# Tuning a minibinder against a fungal CENP-V/GFA domain protein

The target, a CENP-V/GFA domain-containing protein from Amanita thiersii Skay4041: MPYEGTCLCKESKITIDGDAKPKFSTSCHCNDCRKCTGAPFSCVVGVPLNSIKVEGNVGTFEAKAASGNTVRRWFCKGCGSQLYLAATSEGADAYVHIGNIDAFANIPVRAEVFTKDRLHFVQPIPNAVQFELGA

The starting 87-residue minibinder: GKKLIKLIEKNGKTPEDALKIVKEAGKKGEFDKEAAKIAIKGLKTVIEHPEKADEVIKAARELQAKAKDKRLANKFAFVMVKNLPVN

A model of the two together, with the target as the first chain:
């Protein structure tokens, strides 16, 4: 029932409560997402923050996002795999990087954010709503 | 503008609540009436026919294209999309 994933080196594990019921994936083209993933954009699924458990060799990093919010990112200290991120101000939704959880591979992308920063070779996803900045 | 953005963020998280907000905003002229009609259609579709995800997405994109206040349009469009079921 729970959704499970591991980092590249398998020292870190992420578990998401099966009752979290993730609905859609979002691609984010902002500079922070590109830097943290090393890719043209990130792809994340929103879940309640309290539905996430991580264990193993997990580290955190905080930075202020363009929105002004402080964002904490959880990652594996052994291999650098990004696990999830959340704003630190409250128990709001968290955003899980889909690459770590095979069950999330087929969740449709329905929104793209910070499309003003989309790199020239990346095409818009046809059935996703486009947000020039955050949603 | 900014008062309505805050109202949506605080009280308009469900499609039902967002629908109430957009109807009132359209009547008061706080959101242009043509954009309000598009938003109403999209929100009603989420509520009544959540299986029609493509129609909701089309409404959200039409709202973004036609609304004069793009920030308000984005807020309503996001409520539509985030409340669609998977498949």
């Amino acid at each position: 029932m729970p959704y499970e994933g591991t980092c590249l080196c398998k020292e870190s594990k992420i578990t998401i409560d099966g009752d979290a019921k993730p609905k859609f994936s979002t691609s984010c083209h902002c500079n922070d997402c590109r830097k943290c993933t090393g890719a043209p954009f990130s792809c994340v699924v929103g879940v309640p923050l309290n539905s996430i458990k991580v264990e193993g060799n997990v580290g955190t990093f905080e930075a202020k996002a363009a929105s002004g919010n402080t964002v904490r990112r959880w990652f594996c200290k052994g291999c650098g795999s990004q696990l999830y991120l959340a704003a630190t101000s409250e128990g709001a939704d968290a955003y899980v990087h889909i690459g770590n959880i095979d069950a999330f591979a087929n969740i449709p992308v329905r929104a793209e954010v910070f499309t003003k920063d989309r790199l020239h070779f990346v095409q818009p996803i046809p059935n996703a709503v486009q947000f020039e900045l955050g949603a | 503008g900014k008062k309505l953005i805050k109202l949506i963020e605080k009280n308009g998280k469900t499609p039902e609540d967002a629908l109430k907000i957009v109807k009132e905003a359209g009547k008061k002229g706080e959101f242009d009436k043509e954009a309000a009609k598009i938003a109403i259609k999209g929100l009603k579709t989420v509520i009544e026919h959540p299986e029609k995800a493509d129609e909701v997405i089309k409404a959200a994109r039409e709202l973004q294209a036609k609304a004069k206040d793009k920030r308000l349009a984005n807020k309503f469009a996001f409520v539509m999309v985030k409340n669609l079921p998977v498949n």

The site centred on the target's hydrophobic strand residues Val129 and Phe131, flanked by loops carrying Phe24 and Arg110. The binder met it with helices 4 and 5 and its C-terminal tail. All structures and outcomes here were computed, and none was measured at the bench. Each mutant was compared with its parent, the best design up to that point.

## 1. L84F

Leu84, in the binder's tail, lay against target Arg110 and hydrogen-bonded to it through the backbone. Predicted binding stayed put, and the parent was kept. Phe84 found no stable partner, but the binder shifted and its Asp54 paired with Arg110, one of several new contacts that may have compensated.

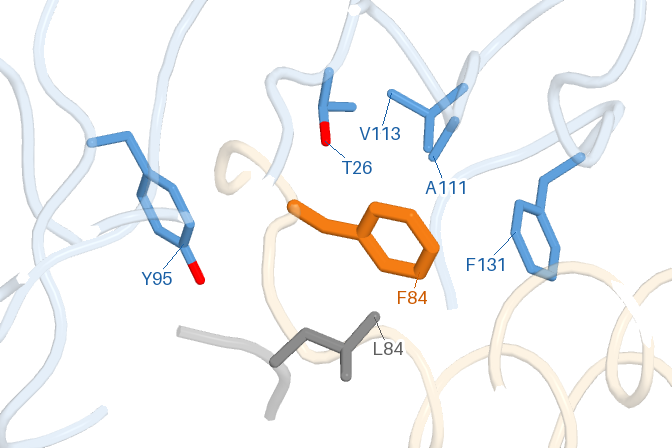
L84F, old binder overlaid on the new pose, with the old side chain gray, the new orange, and target residues including Tyr95 and Phe131 blue. Here and below, any dashes link polar atoms that lie close in one sampled model; a bond that most other predictions lack is treated as absent in the text.

## 2. Q64N and A77Q

Gln64 on helix 4 hydrogen-bonded to the backbone of target Gln130, while Ala77 on helix 5 grazed target Val129 and Phe131. The parent was predicted to remain much the better binder. The mutant could not be placed reliably; Asn64 may have been too short, or Gln77 too bulky.

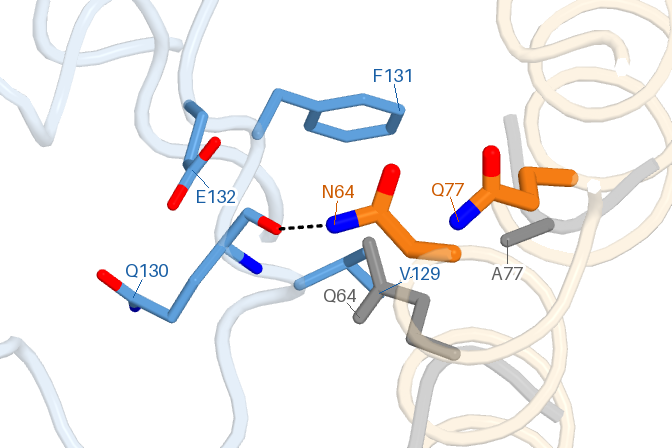
Q64N and A77Q beside target Val129, Gln130 and Phe131.

## 3. A60M and Q64E

Ala60 on helix 4 rested on target Val129, a turn from the Gln64 hydrogen bond. This mutant was modelled as a compromised binder and dropped. Its docking was uncertain. Methionine might have crowded Val129, and glutamate lacks the hydrogen-bond donor of glutamine.

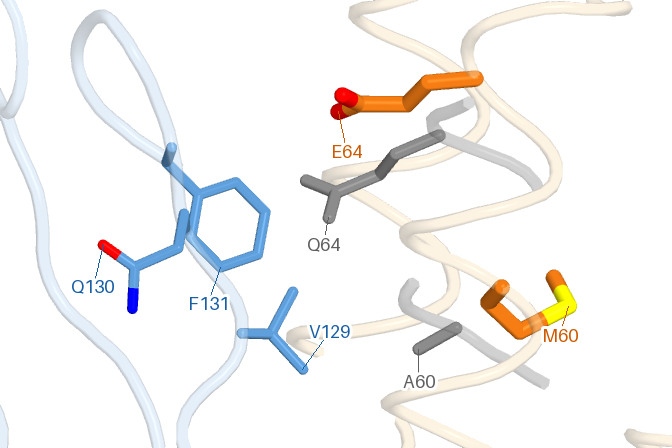
A60M and Q64E overlaid on the parent's pose, near target Val129, Gln130 and Phe131.

## 4. K3E and N11E

Lys3 and Asn11, on helix 1, had no lasting contact with the target. With both substitutions, computed binding held steady, and the parent stayed. Neither glutamate engaged the target, so the added negative charge apparently mattered little.

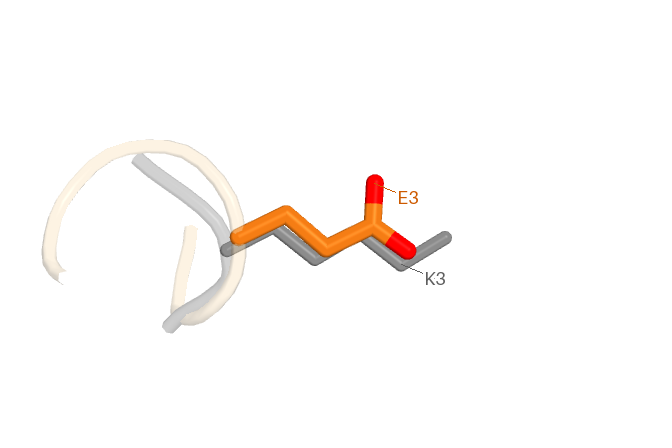
K3E, with no target residue near enough to draw.

## 5. V46L and A59S

Val46 on helix 3 and Ala59 on helix 4 lay outside the interface. Predicted binding was essentially unchanged, and neither substitution was kept. The replacements also stayed clear of the target.

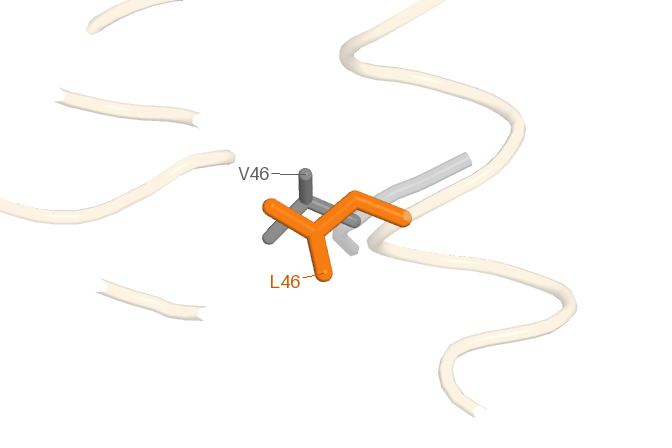
V46L, with no target residue in range.

## 6. A60K

Lysine replaced the binder alanine that sat against target Val129. The parent was expected to outperform this mutant by a wide margin. No dependable pose emerged, suggesting that a long, charged side chain could not fit where a methyl group had met a hydrophobic surface.

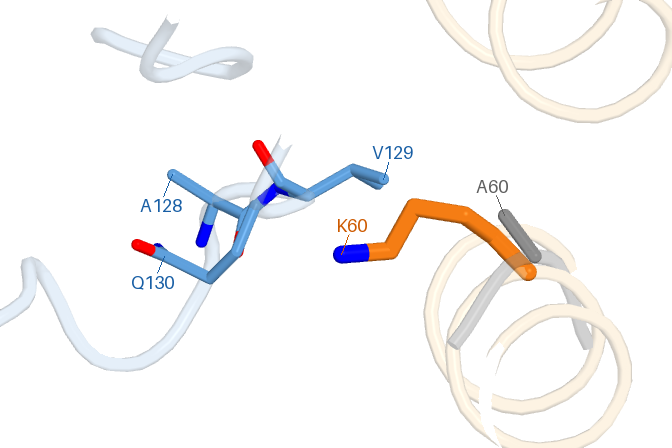
A60K overlaid on the parent's pose, beside target Ala128, Val129 and Gln130.

## 7. N87Q

Asn87, the binder's last residue, only brushed target Arg110. The mutant behaved computationally as a greatly improved binder and became the parent. Gln87 held no steady contact, so its own interactions did not explain the gain. The pose shifted: binder Leu84 released Arg110, binder Asp54 and Ile57 engaged it, and binder Ala53 reached target Phe24.

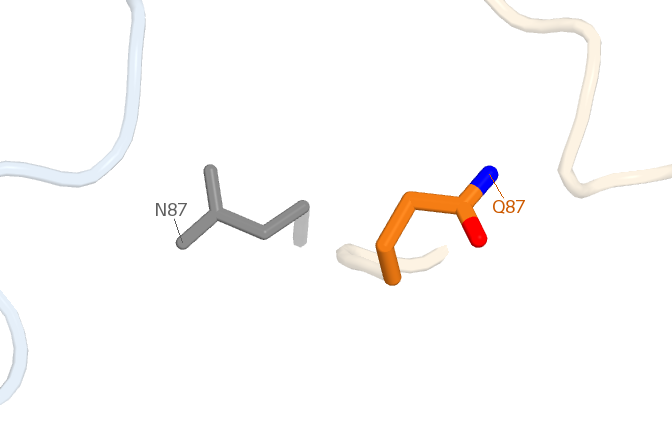
N87Q, old binder overlaid on the new pose, with no target residue nearby.

## 8. A39G

Ala39 on helix 3 had no regular target partner. With glycine there, predicted binding weakened, and the parent stood. The binder moved, losing the salt bridge from its Asp54 to target Arg110. Glycine may have loosened the helix and disturbed the interface indirectly.

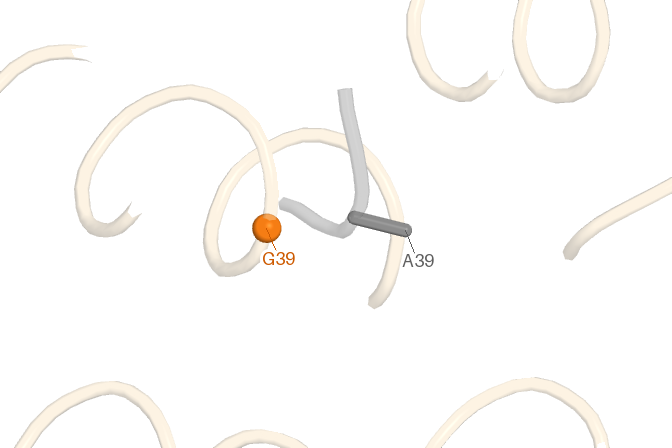
A39G, with no target residue close enough to show.

## 9. E24K and N74D

Binder Glu24 on helix 2 was off the interface, while Asn74 on helix 5 leaned on target Phe131. Predicted binding went up, and both substitutions were carried forward. Asp74 kept that contact, Lys24 made none, and binder Phe78 gained target Phe24. These contacts did not reveal which substitution helped.

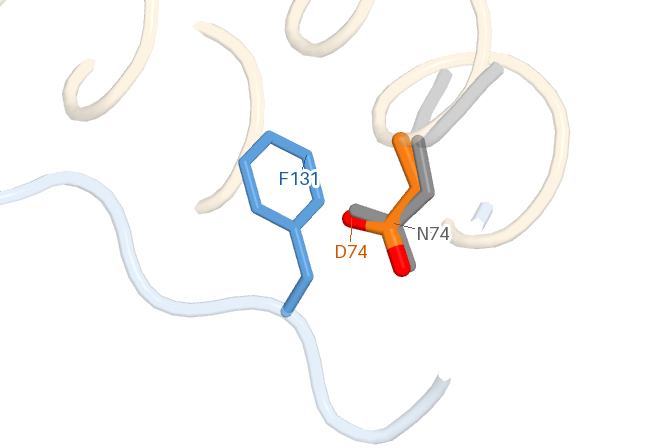
N74D beside target Phe131.

## 10. I57L and D74N

Ile57 on helix 4 spanned target Arg110 and Val129, and binder Asp74 touched target Phe131. The parent remained by far the better predicted binder. Leu57 held Arg110 but lost Val129, while Asn74 still met Phe131. Altered branching, loss of the negative charge, or both could have been responsible.

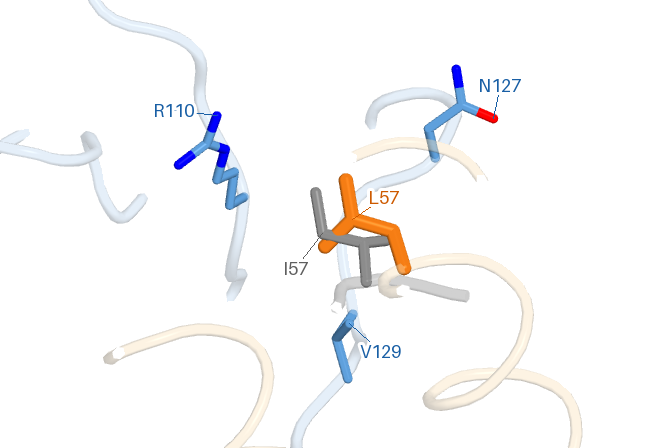
I57L near target Arg110, Asn127 and Val129.

## 11. A60M and P85R

Binder Ala60 contacted target Val129, and Pro85 in the tail skimmed target Pro22, Lys23 and Arg110. The mutant was modelled as a severely compromised binder and discarded. It had no trustworthy pose, like the earlier mutants that enlarged residue 60, although Arg85 may have contributed.

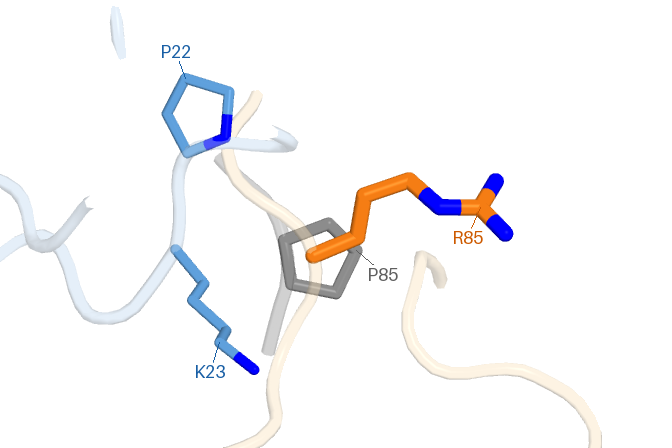
P85R overlaid on the parent's pose, beside target Pro22 and Lys23.

## 12. V81I and P85R

Val81 on helix 5 nestled against target Val129 and Phe131, while binder Pro85 touched the site lightly. With these substitutions, computed binding weakened, and the parent was retained. Ile81 kept Val129 but exchanged Phe131 for target Arg110 and Ala111; Arg85 only grazed target Phe24. The extra bulk may have upset the central packing, though its effect was not isolated.

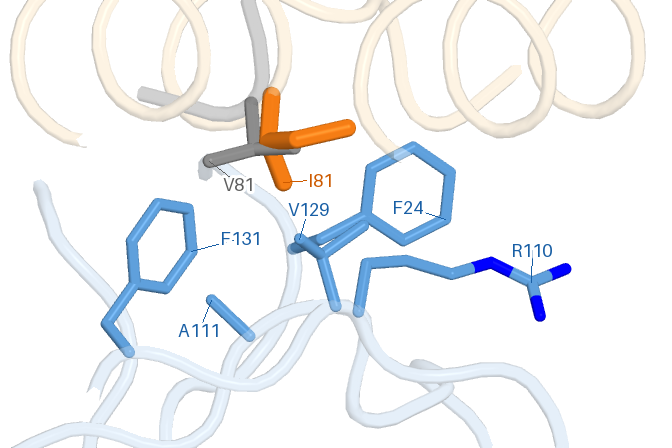
V81I among target Phe24, Arg110, Ala111, Val129 and Phe131.

## 13. D74N and Q87N

These substitutions restored two starting residues, replacing binder Asp74 on target Phe131 and binder Gln87, now just brushing target Arg110. Predicted binding fell sharply, and neither was kept. Asn74 still touched Phe131 and Asn87 had no stable partner, but binder Ile57 lost target Val129 and binder Val81 lost Phe131. The effect seemed to involve how the helices were seated.

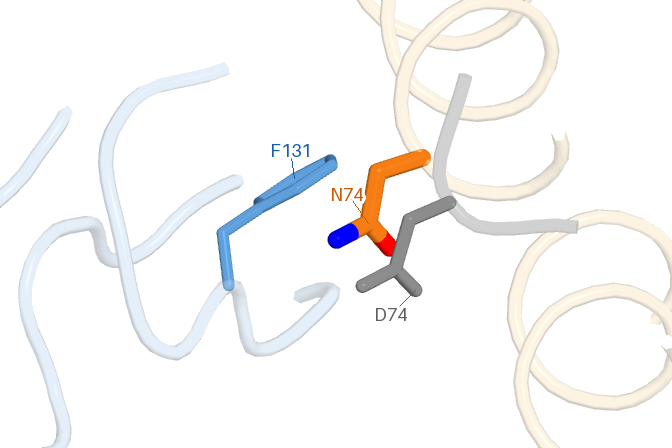
D74N next to target Phe131.

## 14. R61I

Arg61 on helix 4 lay along target Asn127 and Val129. The parent was predicted to stay the better binder. Ile61 scarcely reached Val129, suggesting that a shorter, branched side chain could not stand in for arginine's long arm.

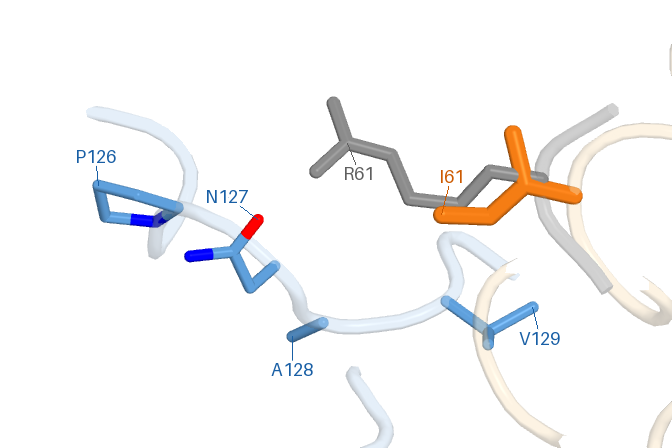
R61I facing target Pro126 through Val129.

## 15. I57V and R71K

Binder Ile57 bridged target Arg110 and Val129, whereas Arg71 on helix 5 had no steady partner. The mutant was computed to be an improved binder and became the parent. Val57 preserved both contacts, and Lys71 remained free. Binder Asp54 regained its Arg110 salt bridge, and binder Arg61 hydrogen-bonded to the backbone of target Ala128. Valine may have let helix 4 settle better, but R71K could share the credit.

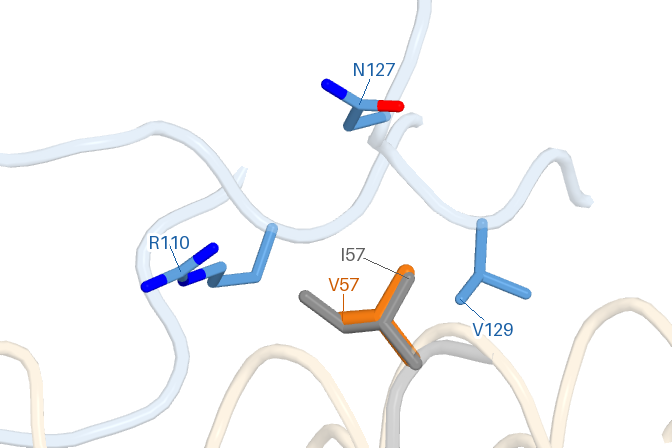
I57V near target Arg110, Asn127 and Val129.

## 16. V57S and P85R

Binder Val57 pressed on target Arg110 and Val129, and binder Pro85 skirted target Pro22 and Lys23. With this pair, predicted binding weakened, and the parent stayed. Ser57 largely gave up the packing. Arg85 hydrogen-bonded to the backbone of target Lys21 but sat beside the positive Lys23, so lost hydrophobic contact and charge repulsion were both plausible costs.

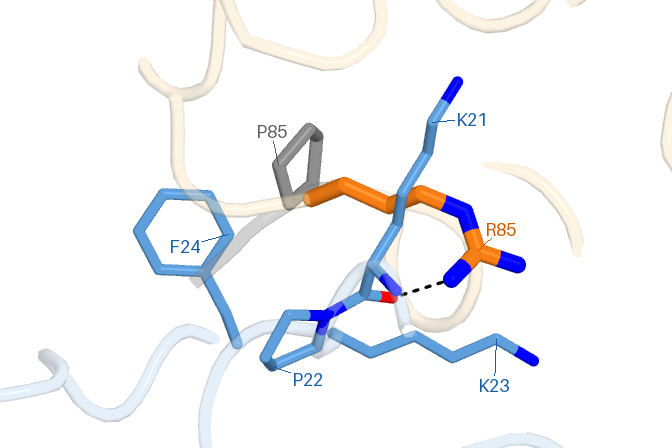
P85R alongside target Lys21 through Phe24.

## 17. R61V and V86W

Binder Arg61 touched target Val129 and hydrogen-bonded to the target backbone at Pro126 and Ala128. Binder Val86 sat among target Pro22, Lys23, Ser25, Val45 and Ile107. Predicted binding went down, leaving the parent in place. Val61 lost the hydrogen bonds. Trp86 kept a backbone bond to Pro22 but lay against target Phe24, Ile107 and Pro108, perhaps too large for the valine's niche.

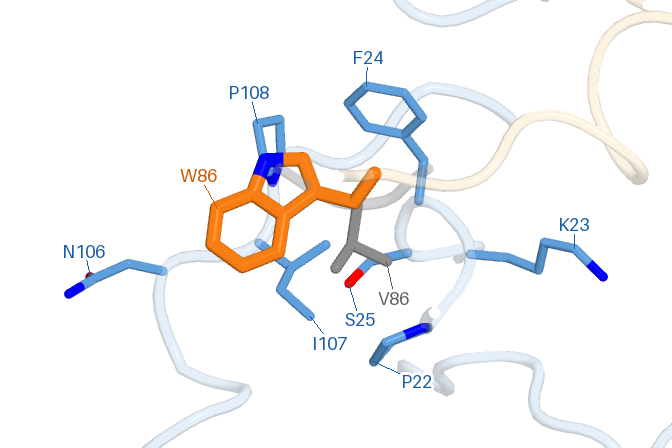
V86W among target residues including Pro22, Phe24, Ile107 and Pro108.

## What this target wants from a binder

The best design carried E24K, I57V, R71K, N74D and N87Q. Its interface was modelled with confidence, and it was predicted to bind far better than the starting design.

Its sequence: GKKLIKLIEKNGKTPEDALKIVKKAGKKGEFDKEAAKIAIKGLKTVIEHPEKADEVVKAARELQAKAKDKKLADKFAFVMVKNLPVQ

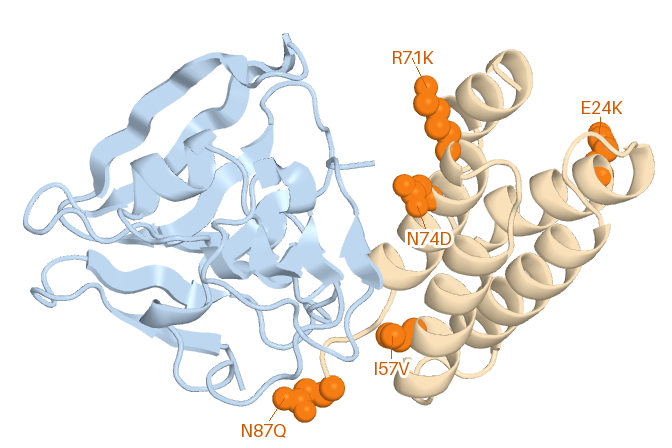
The final complex, target pale blue and binder pale orange, with side chains that differ from the start as orange spheres.

The predictions favored a closely fitted hydrophobic centre, with binder Val57 and Ala60 on target Val129, binder Ala77 on target Phe131, and binder Phe78 and Val81 spanning target Phe24 and Phe131. Around it they favored polar side chains: binder Asp54 paired with target Arg110, binder Arg61 and Gln64 reaching the target backbone, and binder Lys82 hydrogen-bonding to target Tyr95. In the tail, Leu84 and the compact Val86 made backbone bonds to target Phe24 and Pro22. Binder Gln87 and probably Asp74 were also preferred, for reasons their contacts left unclear.

The predictions argued most consistently against long side chains at binder position 60 and short, branched ones at 61, and also disfavored glycine at 39. Leucine or serine at 57, replacing Gln64, arginine at 85 and added bulk at 77, 81 or 86 looked unfavorable too, though each was tested only alongside another substitution.